# Mutating a nanobody against a DUF5679 protein

The surface this nanobody covered combined a short helix, the face of several strands and the loops beside them, mixing hydrophobic side chains with charged ones and exposed backbone. It belonged to a DUF5679 domain-containing protein from the unclassified Parcubacteria group, and the sequence shown may be just one domain of that protein.

Target: MPEIEALCMTCKHDDEAQGKKNMTNVRIEESDGRYSARGDCPDCGSNMFKFMSEGDAKEFAEEAEIEIESGDDE

Starting nanobody: QVQLVESGGGLVQAGGSLRLSCAASGFTFSTAAVAWYRQAPGKEREWVAAINPAGSYTRYADSVKGRFTISRDNAKNTVYLQMNSLKPEDTAVYYCNVFAFESGYAPEEYWGQGTQVTVSA

Computed backbone of the complex, before any changes:
């Protein structure tokens, strides 16, 4: 199962993990040629975000069998 | 535009209590992670407390555990810091800090302008 580690802003002061968590409910988004992952912190449920390269984003989406979403109307 | 406005600071005697508020506007508050920081004169800004978007997960610096309580009211776009058993070493400017998560955008960090808390012996 592919994983994406990102910083949880709520947990970042936790001494054990320093806020680094593997996000859950991952969605991959593309906007103006920029790729990112969004998900939830497994411990506290806070929103999580990580910029990704195009290659990493497409590789994750293929492995996880999800579509890359367009967020560009913002 | 994003605004964070802290209030509730003031002068209080040691052992007293204050309740700080941070009123937010201009972003989707219910998705934001919120923290309180404080800065005493001549010292680095230090983290005090954090709360998740739902208000169900809280963390505190060791120096304030058992005395301070962070909470939020998402209907009022406001975060609170209840400060009890105040000590002179709690004297500082208190700031709220927000990471806003908007669809289609990277998260953005915002800071309020701060509210002064002064605890006299």
């Amino acid at each position: 199962m592919p994983e994406i580690e990102a910083l949880c802003m709520t947990c970042k002061h936790d001494d054990e993990a320093q806020g680094k968590k593997n996000m859950t409910n991952v969605r991959i988004e593309e906007s103006d040629g920029r790729y990112s992952a969004r998900g939830d912190c497994p411990d506290c449920g806070s929103n999580m975000f990580k910029f990704m390269s195009e290659g990493d984003a497409k590789e994750f989406a293929e492995e996880a069998e999800i579509e890359i979403e367009s967020g560009d109307d913002e | 535009q994003v605004q964070l406005v802290e209030s509730g600071g003031g002068l209080v005697q040691a052992g007293g209590s204050l309740r700080l508020s941070c009123a937010a506007s201009g972003f989707t508050f219910s998705t934001a992670a919120v923290a309180w920081y404080r800065q005493a004169p001549g010292k680095e800004r230090e983290w005090v407390a954090a709360i998740n978007p739902a208000g169900s997960y809280t963390r505190y610096a060791d120096s304030v555990k058992g005395r301070f309580t962070i909470s939020r009211d998402n209907a009022k776009n406001t975060v609170y810091l209840q400060m009890n058993s105040l000590k002179p070493e709690d004297t500082a400017v208190y700031y709220c800090n927000v990471f806003a998560f908007e669809s289609g955008y990277a998260p953005e960090e915002y800071w309020g302008q701060g509210t002064q808390v002064t605890v006299s012996a």

The structures and every shift in binding came from computation, with nothing measured. Residues are numbered sequentially along each chain, without an antibody numbering scheme. Each trial mutated the best nanobody so far, called the reference, and was compared with it.

## Trial 1: T31->Q and A50->N

In CDR1, T31 made a backbone hydrogen bond with target N47, while A50 in CDR2 only grazed target T10. With both mutated, predicted affinity was about the same, and the reference stayed.

N50 lay against T10 and hydrogen-bonded to the target backbone at M9 and T10, and framework Y37 gained a bond to target K12. Q31, however, nearly lost touch with N47. Gains and losses may have cancelled, especially as new hydrogen bonds must repay the cost of displacing water.

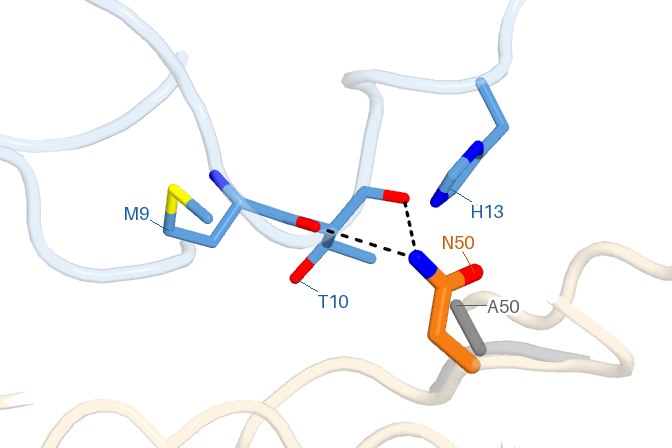
A50->N beside target M9, T10 and H13, with the old side chain in gray, the new one in orange and target residues in blue. Each close-up shows one of several predicted models, with close polar atoms joined by dashes; the text counts only contacts that most of the models share.

## Trial 2: S103->R

S103 in CDR3 made only glancing contact with target R38 and E74. Arginine left predicted affinity essentially unchanged and was not kept.

R103 formed salt bridges with target E29 and E69, bonded to the backbone of S70 and rested against G71 and D73. Neighbouring G104 gained a backbone bond to target E29. The charge suited this acidic patch, but exposed salt bridges often yield little, which may explain the result.

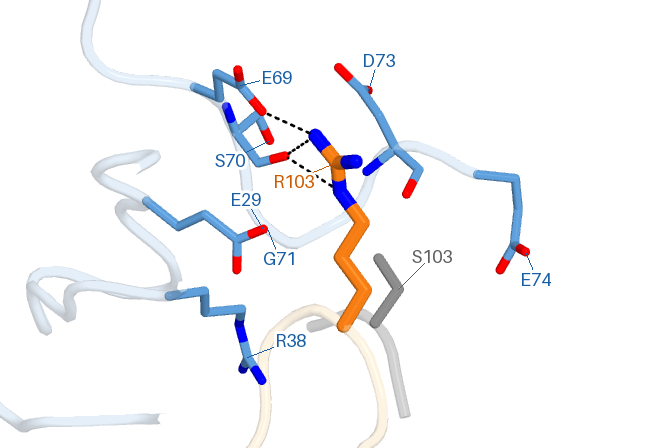
S103->R among target E29, E69, S70, G71 and D73.

## Trial 3: F101->L

The ring of F101 in CDR3 sat against target N47, M48 and F49. Predicted affinity was lower with leucine, so F101 stayed.

The variant could not be placed reliably on the target, leaving its contacts unknown. Leucine is hydrophobic too, so the loss suggests that this stretch of strand favored a broad, flat ring.

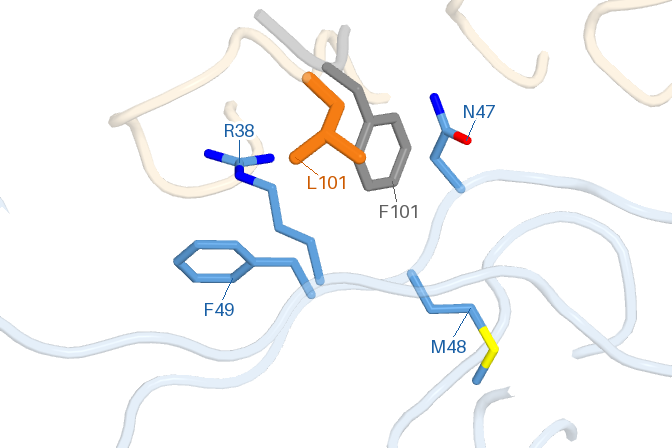
F101->L near target N47, M48 and F49.

## Trial 4: A54->S, Y57->R, E102->R and A106->G

In CDR2, A54 had no lasting contact and Y57 covered target T10, C11 and C44. In CDR3, the backbone of E102 bonded to target R38, and A106 touched target F49 and F51. Together the mutations gave lower predicted affinity and were dropped.

No dependable complex emerged. R102 may have repelled R38, and G106 removed a methyl group from an aromatic patch, but no single mutation could be blamed.

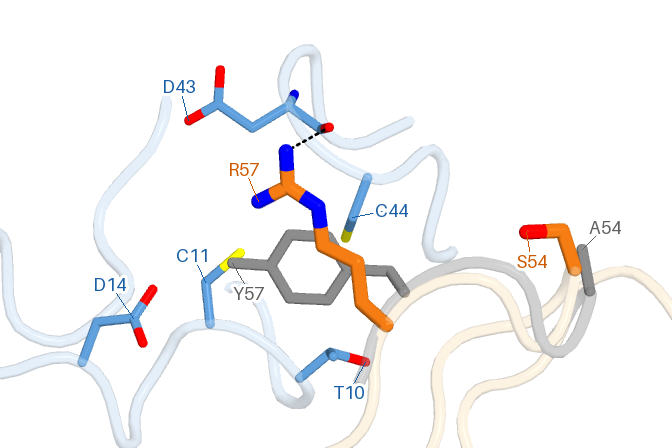
Y57->R and A54->S, with target T10, C11, D14 and C44.

## Trial 5: S103->V and P107->A

S103 brushed target R38 and E74, and P107, further along CDR3, leaned on target F49. This pair had lower predicted affinity than the reference and was discarded.

Its position on the target was uncertain. Alanine may have offered F49 too little surface, or valine may have suited its charged surroundings poorly.

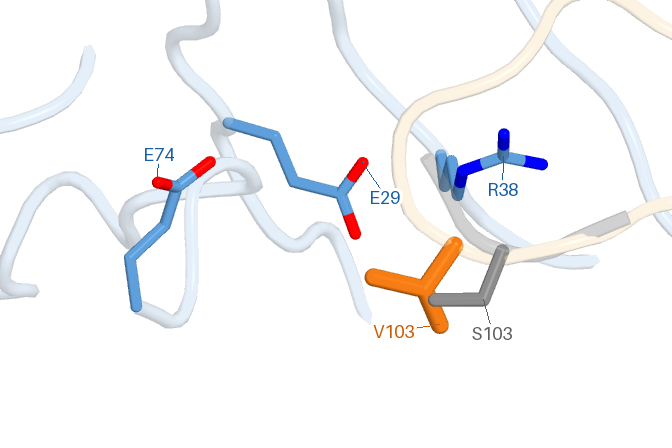
S103->V near target E29, R38 and E74.

## Trial 6: I51->A and S103->R

I51 in CDR2 scarcely reached target T10, and S103 had only its faint contacts with target R38 and E74. Predicted affinity was higher, and this variant became the reference.

R103 formed salt bridges with target E29, E69 and E74, while A51 remained marginal to T10. Framework W47 gained a hydrogen bond to target H13, Y37 lost its contact with H13, and F101 slipped off target F49. Since S103->R alone had been neutral, I51->A appeared to matter, at least alongside arginine. Its own contacts did not explain why; it may have altered how CDR2 sat.

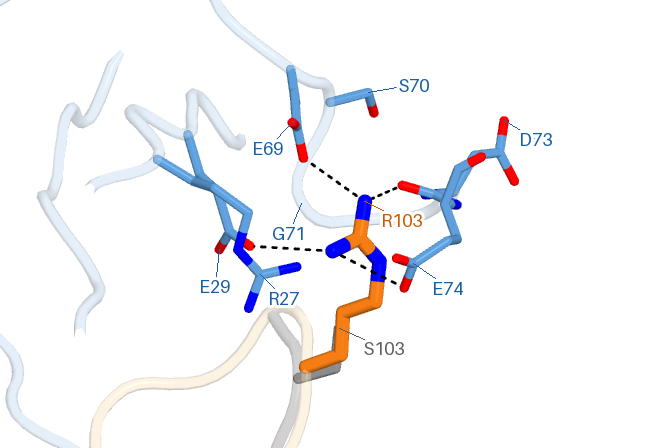
S103->R with target E29, E69 and E74.

## Trial 7: A33->I

In this reference, A33 in CDR1 only skimmed target M9 and T10. Isoleucine brought higher predicted affinity and was carried forward.

I33 fitted against target M9, T10 and S46, although T31 lost its backbone bond to target N47. The larger hydrophobic side chain probably filled space that alanine had left empty.

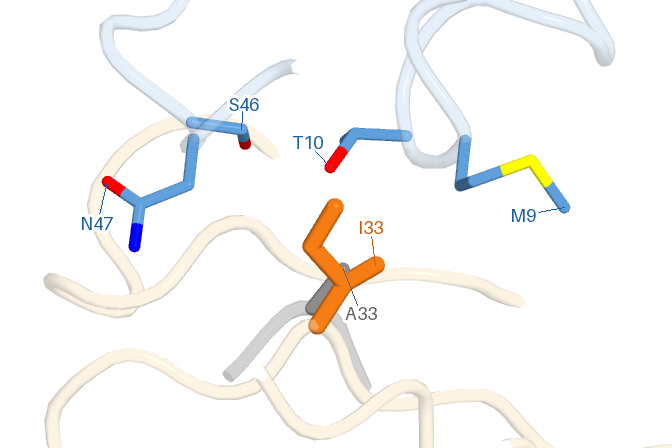
A33->I beside target M9, T10 and S46.

## Trial 8: P53->I and E102->Y

P53 in CDR2 rested on target S46, and E102 now touched target R38 only lightly. Predicted affinity came out much lower, and neither mutation was retained.

The modelling found no convincing binding mode. A branched side chain might have crowded S46, or tyrosine might have disturbed CDR3, but the trial could not separate these possibilities.

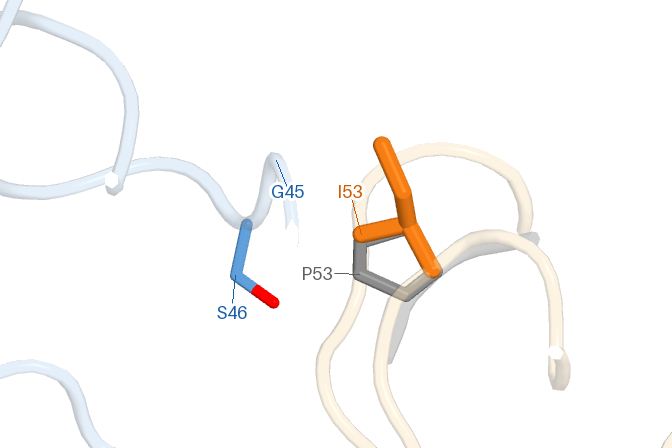
P53->I next to target G45 and S46.

## Trial 9: F99->Y and P107->M

Both CDR3 residues met hydrophobic partners, F99 at target M9 and P107 at target F49. The double mutant had much higher predicted affinity and took over as the reference.

Y99 kept the M9 contact, and M107 spanned both M9 and F49. T31 recovered its bond to target N47, F101 returned to F49, and R103 exchanged its salt bridge with target E29 for one with D73. Flexible methionine plausibly joined the hydrophobic contacts into a continuous patch, though neither mutation was tested alone.

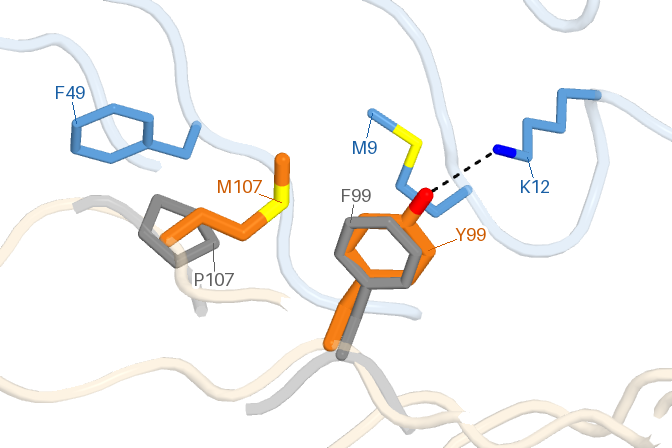
P107->M and F99->Y around target M9, K12 and F49.

## Trial 10: A51->I, N52->D, Y99->F and F101->Y

A51 was barely within reach of target T10, while N52 in CDR2 touched target C44 and bonded to its backbone. Y99 contacted target M9, and F101 lay along target N47, M48 and F49. Much lower predicted affinity followed, so the reference stood.

There was no trustworthy complex to inspect. Aspartate lacks asparagine's side-chain hydrogen-bond donor and may have broken the link to C44. The reversions at 51 and 99, or the added hydroxyl at 101, could also have contributed.

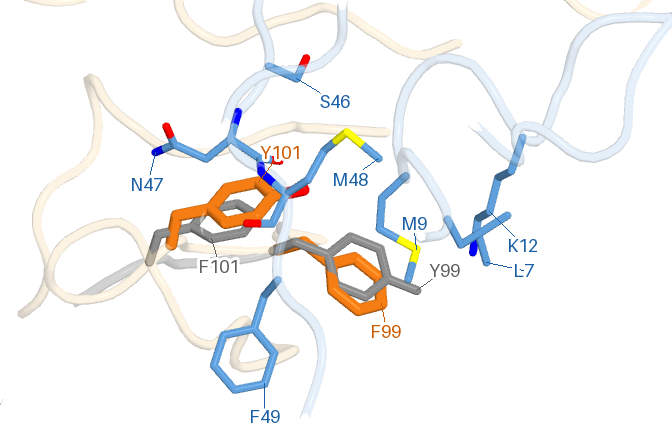
F101->Y and Y99->F, overlaid on the reference's pose, with target M9, K12, N47, M48 and F49.

## Trial 11: A51->I and Y99->L

A51 sat at the fringe of target T10, and the Y99 ring pressed against target M9. For this variant, predicted affinity was far lower, and it was set aside.

Its placement was unresolved. Leucine may have covered M9 less well than a ring. Restoring I51 was also a suspect, consistent with trials 6 and 10.

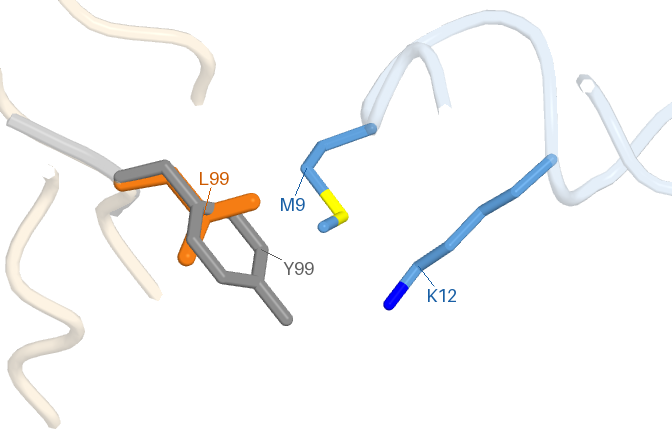
Y99->L, overlaid on the reference's pose, near target M9 and K12.

## Trial 12: I33->Y

I33 nestled among target M9, T10 and S46. Tyrosine made predicted affinity much lower, so isoleucine remained.

No reliable arrangement was found. Taken with trial 7, this suggested a space of limited size, which alanine underfilled and a long, rigid tyrosine overfilled.

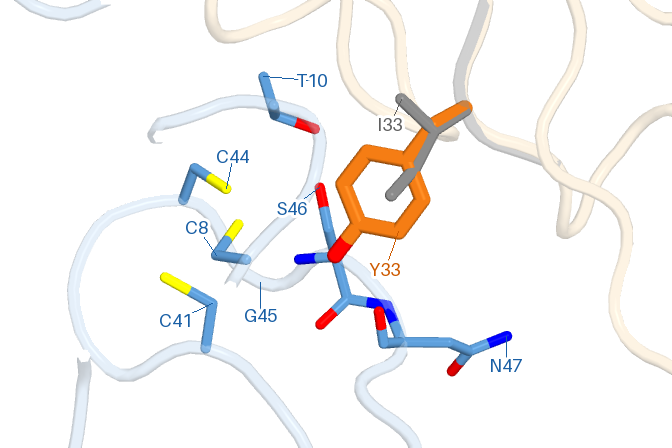
I33->Y, overlaid on the reference's pose, with target T10, C44, G45 and S46.

## Trial 13: R59->K and G104->D

R59 in CDR2 lay against target D14 and formed a salt bridge with it, while the G104 backbone bonded to target E29. The result was a far lower predicted affinity, and both mutations were rejected.

The complex was too uncertain to reveal contacts. Lysine kept the charge but lacked arginine's reach and flat bonding group, and aspartate put a negative charge near E29. Either could have been costly.

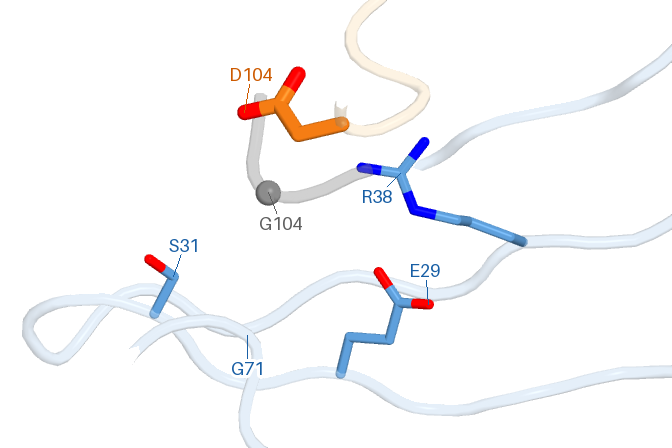
G104->D near target E29, S31 and R38.

## Trial 14: T31->N, P53->N, Y57->N and A100->V

T31 held its backbone bond to target N47, P53 touched target S46, and Y57 covered target T10, C11 and C44. A100 in CDR3 had no consistent partner. With all four changed, predicted affinity was higher, making this the new reference.

N31 preserved the bond to N47, and V100 still made no steady contact. N53 bonded to the backbone of N47, and N57 to that of C44, which it also touched. N52 shifted its packing from C44 to S46, and I33 lost contact with T10. Compact amides seemed to suit the exposed target backbone, although credit belonged to the set as a whole.

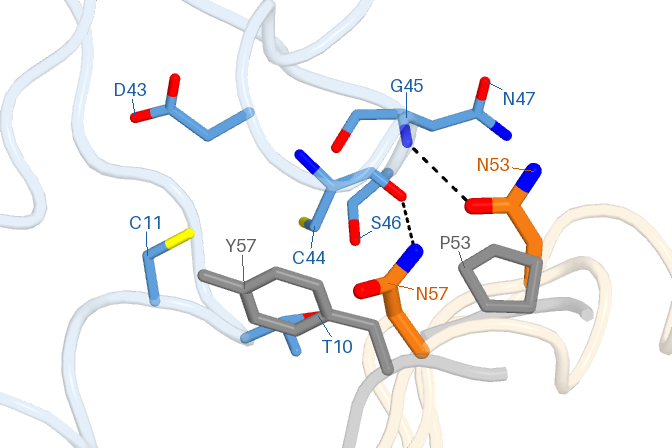
Y57->N and P53->N along target C44, G45, S46 and N47.

## Trial 15: R59->N and E102->W

R59 paired with target D14, and E102 bonded through its backbone to target R38. Predicted affinity was much lower for the pair, leaving the reference in place.

The variant had no well-defined position on the target. Asparagine could not supply the salt bridge, and bulky tryptophan may have distorted CDR3. Every trial changing 59 or 102 had fared worse, but always with other mutations present.

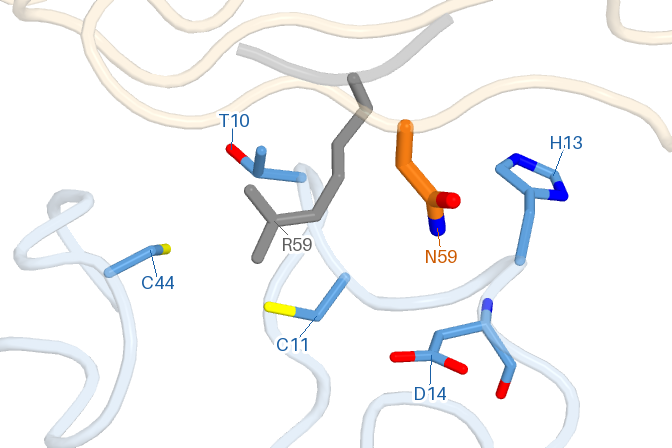
R59->N near target H13 and D14.

## Trial 16: Y99->L and G104->K

Y99 touched target M9 and, in this reference, also hydrogen-bonded to target K12. G104 made its backbone bond to target E29. These mutations led to far lower predicted affinity and were not adopted.

No credible complex was obtained. Leucine removed both the ring and the hydroxyl. At 104, variants carrying either charge had now done poorly, hinting that glycine's small size or flexibility mattered, though neither change was isolated.

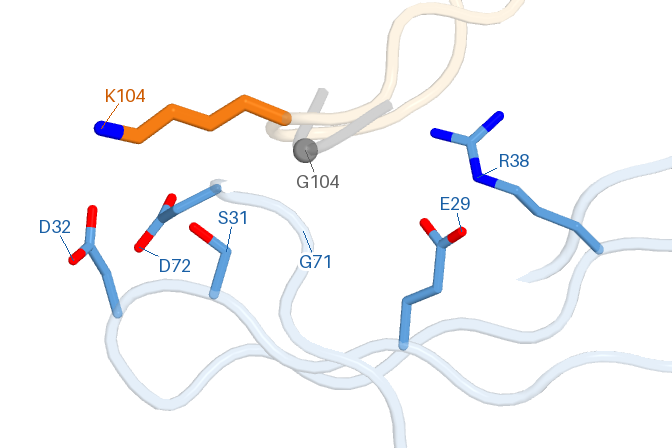
G104->K near target E29, S31 and R38.

## The resulting nanobody

The best design came from trial 14 and carried T31->N, A33->I, I51->A, P53->N, Y57->N, F99->Y, A100->V, S103->R and P107->M. Its predicted affinity was much higher than that of the starting nanobody, and its interface was modelled with confidence.

Final nanobody: QVQLVESGGGLVQAGGSLRLSCAASGFTFSNAIVAWYRQAPGKEREWVAAANNAGSNTRYADSVKGRFTISRDNAKNTVYLQMNSLKPEDTAVYYCNVYVFERGYAMEEYWGQGTQVTVSA

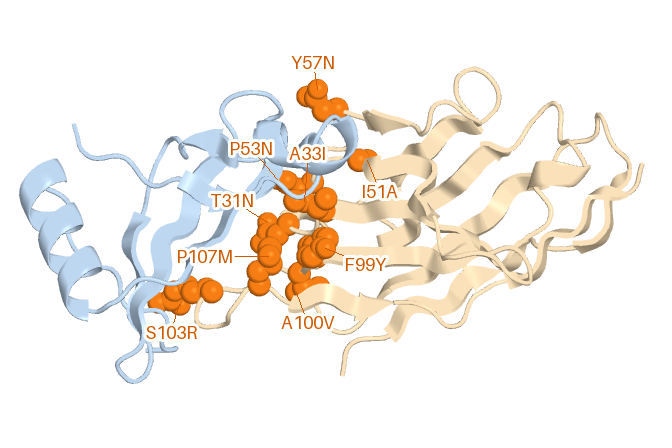
The whole final complex, with the target in pale blue, the nanobody in pale orange and the side chains that differ from the start as orange spheres.

## What this target wants from a binder

The predictions favored close hydrophobic cover of target M9, F49 and F51, supplied by binder I33, Y99, F101, A106 and M107. The clearest evidence came from single mutations: position 33 preferred isoleucine to both alanine and tyrosine, and position 101 preferred phenylalanine to leucine.

Around that patch, the favored design used asparagines at binder positions 52, 53 and 57 to bond to the target backbone at C44 and N47. Binder W47 engaged target H13, Y99 reached K12, and R59 paired with D14. Binder R103 met the target's acidic tail, but it gave a predicted gain only together with alanine at 51.

The binder's own backbone also carried the interface, with position 31 bonding to target N47, 102 and 105 to R38, and 104 to E29. The predictions argued against a large ring at 33 and leucine at 101. More tentatively, because the mutations came in groups, they argued against isoleucine at 51, leucine at 99, and replacing R59, E102 or G104.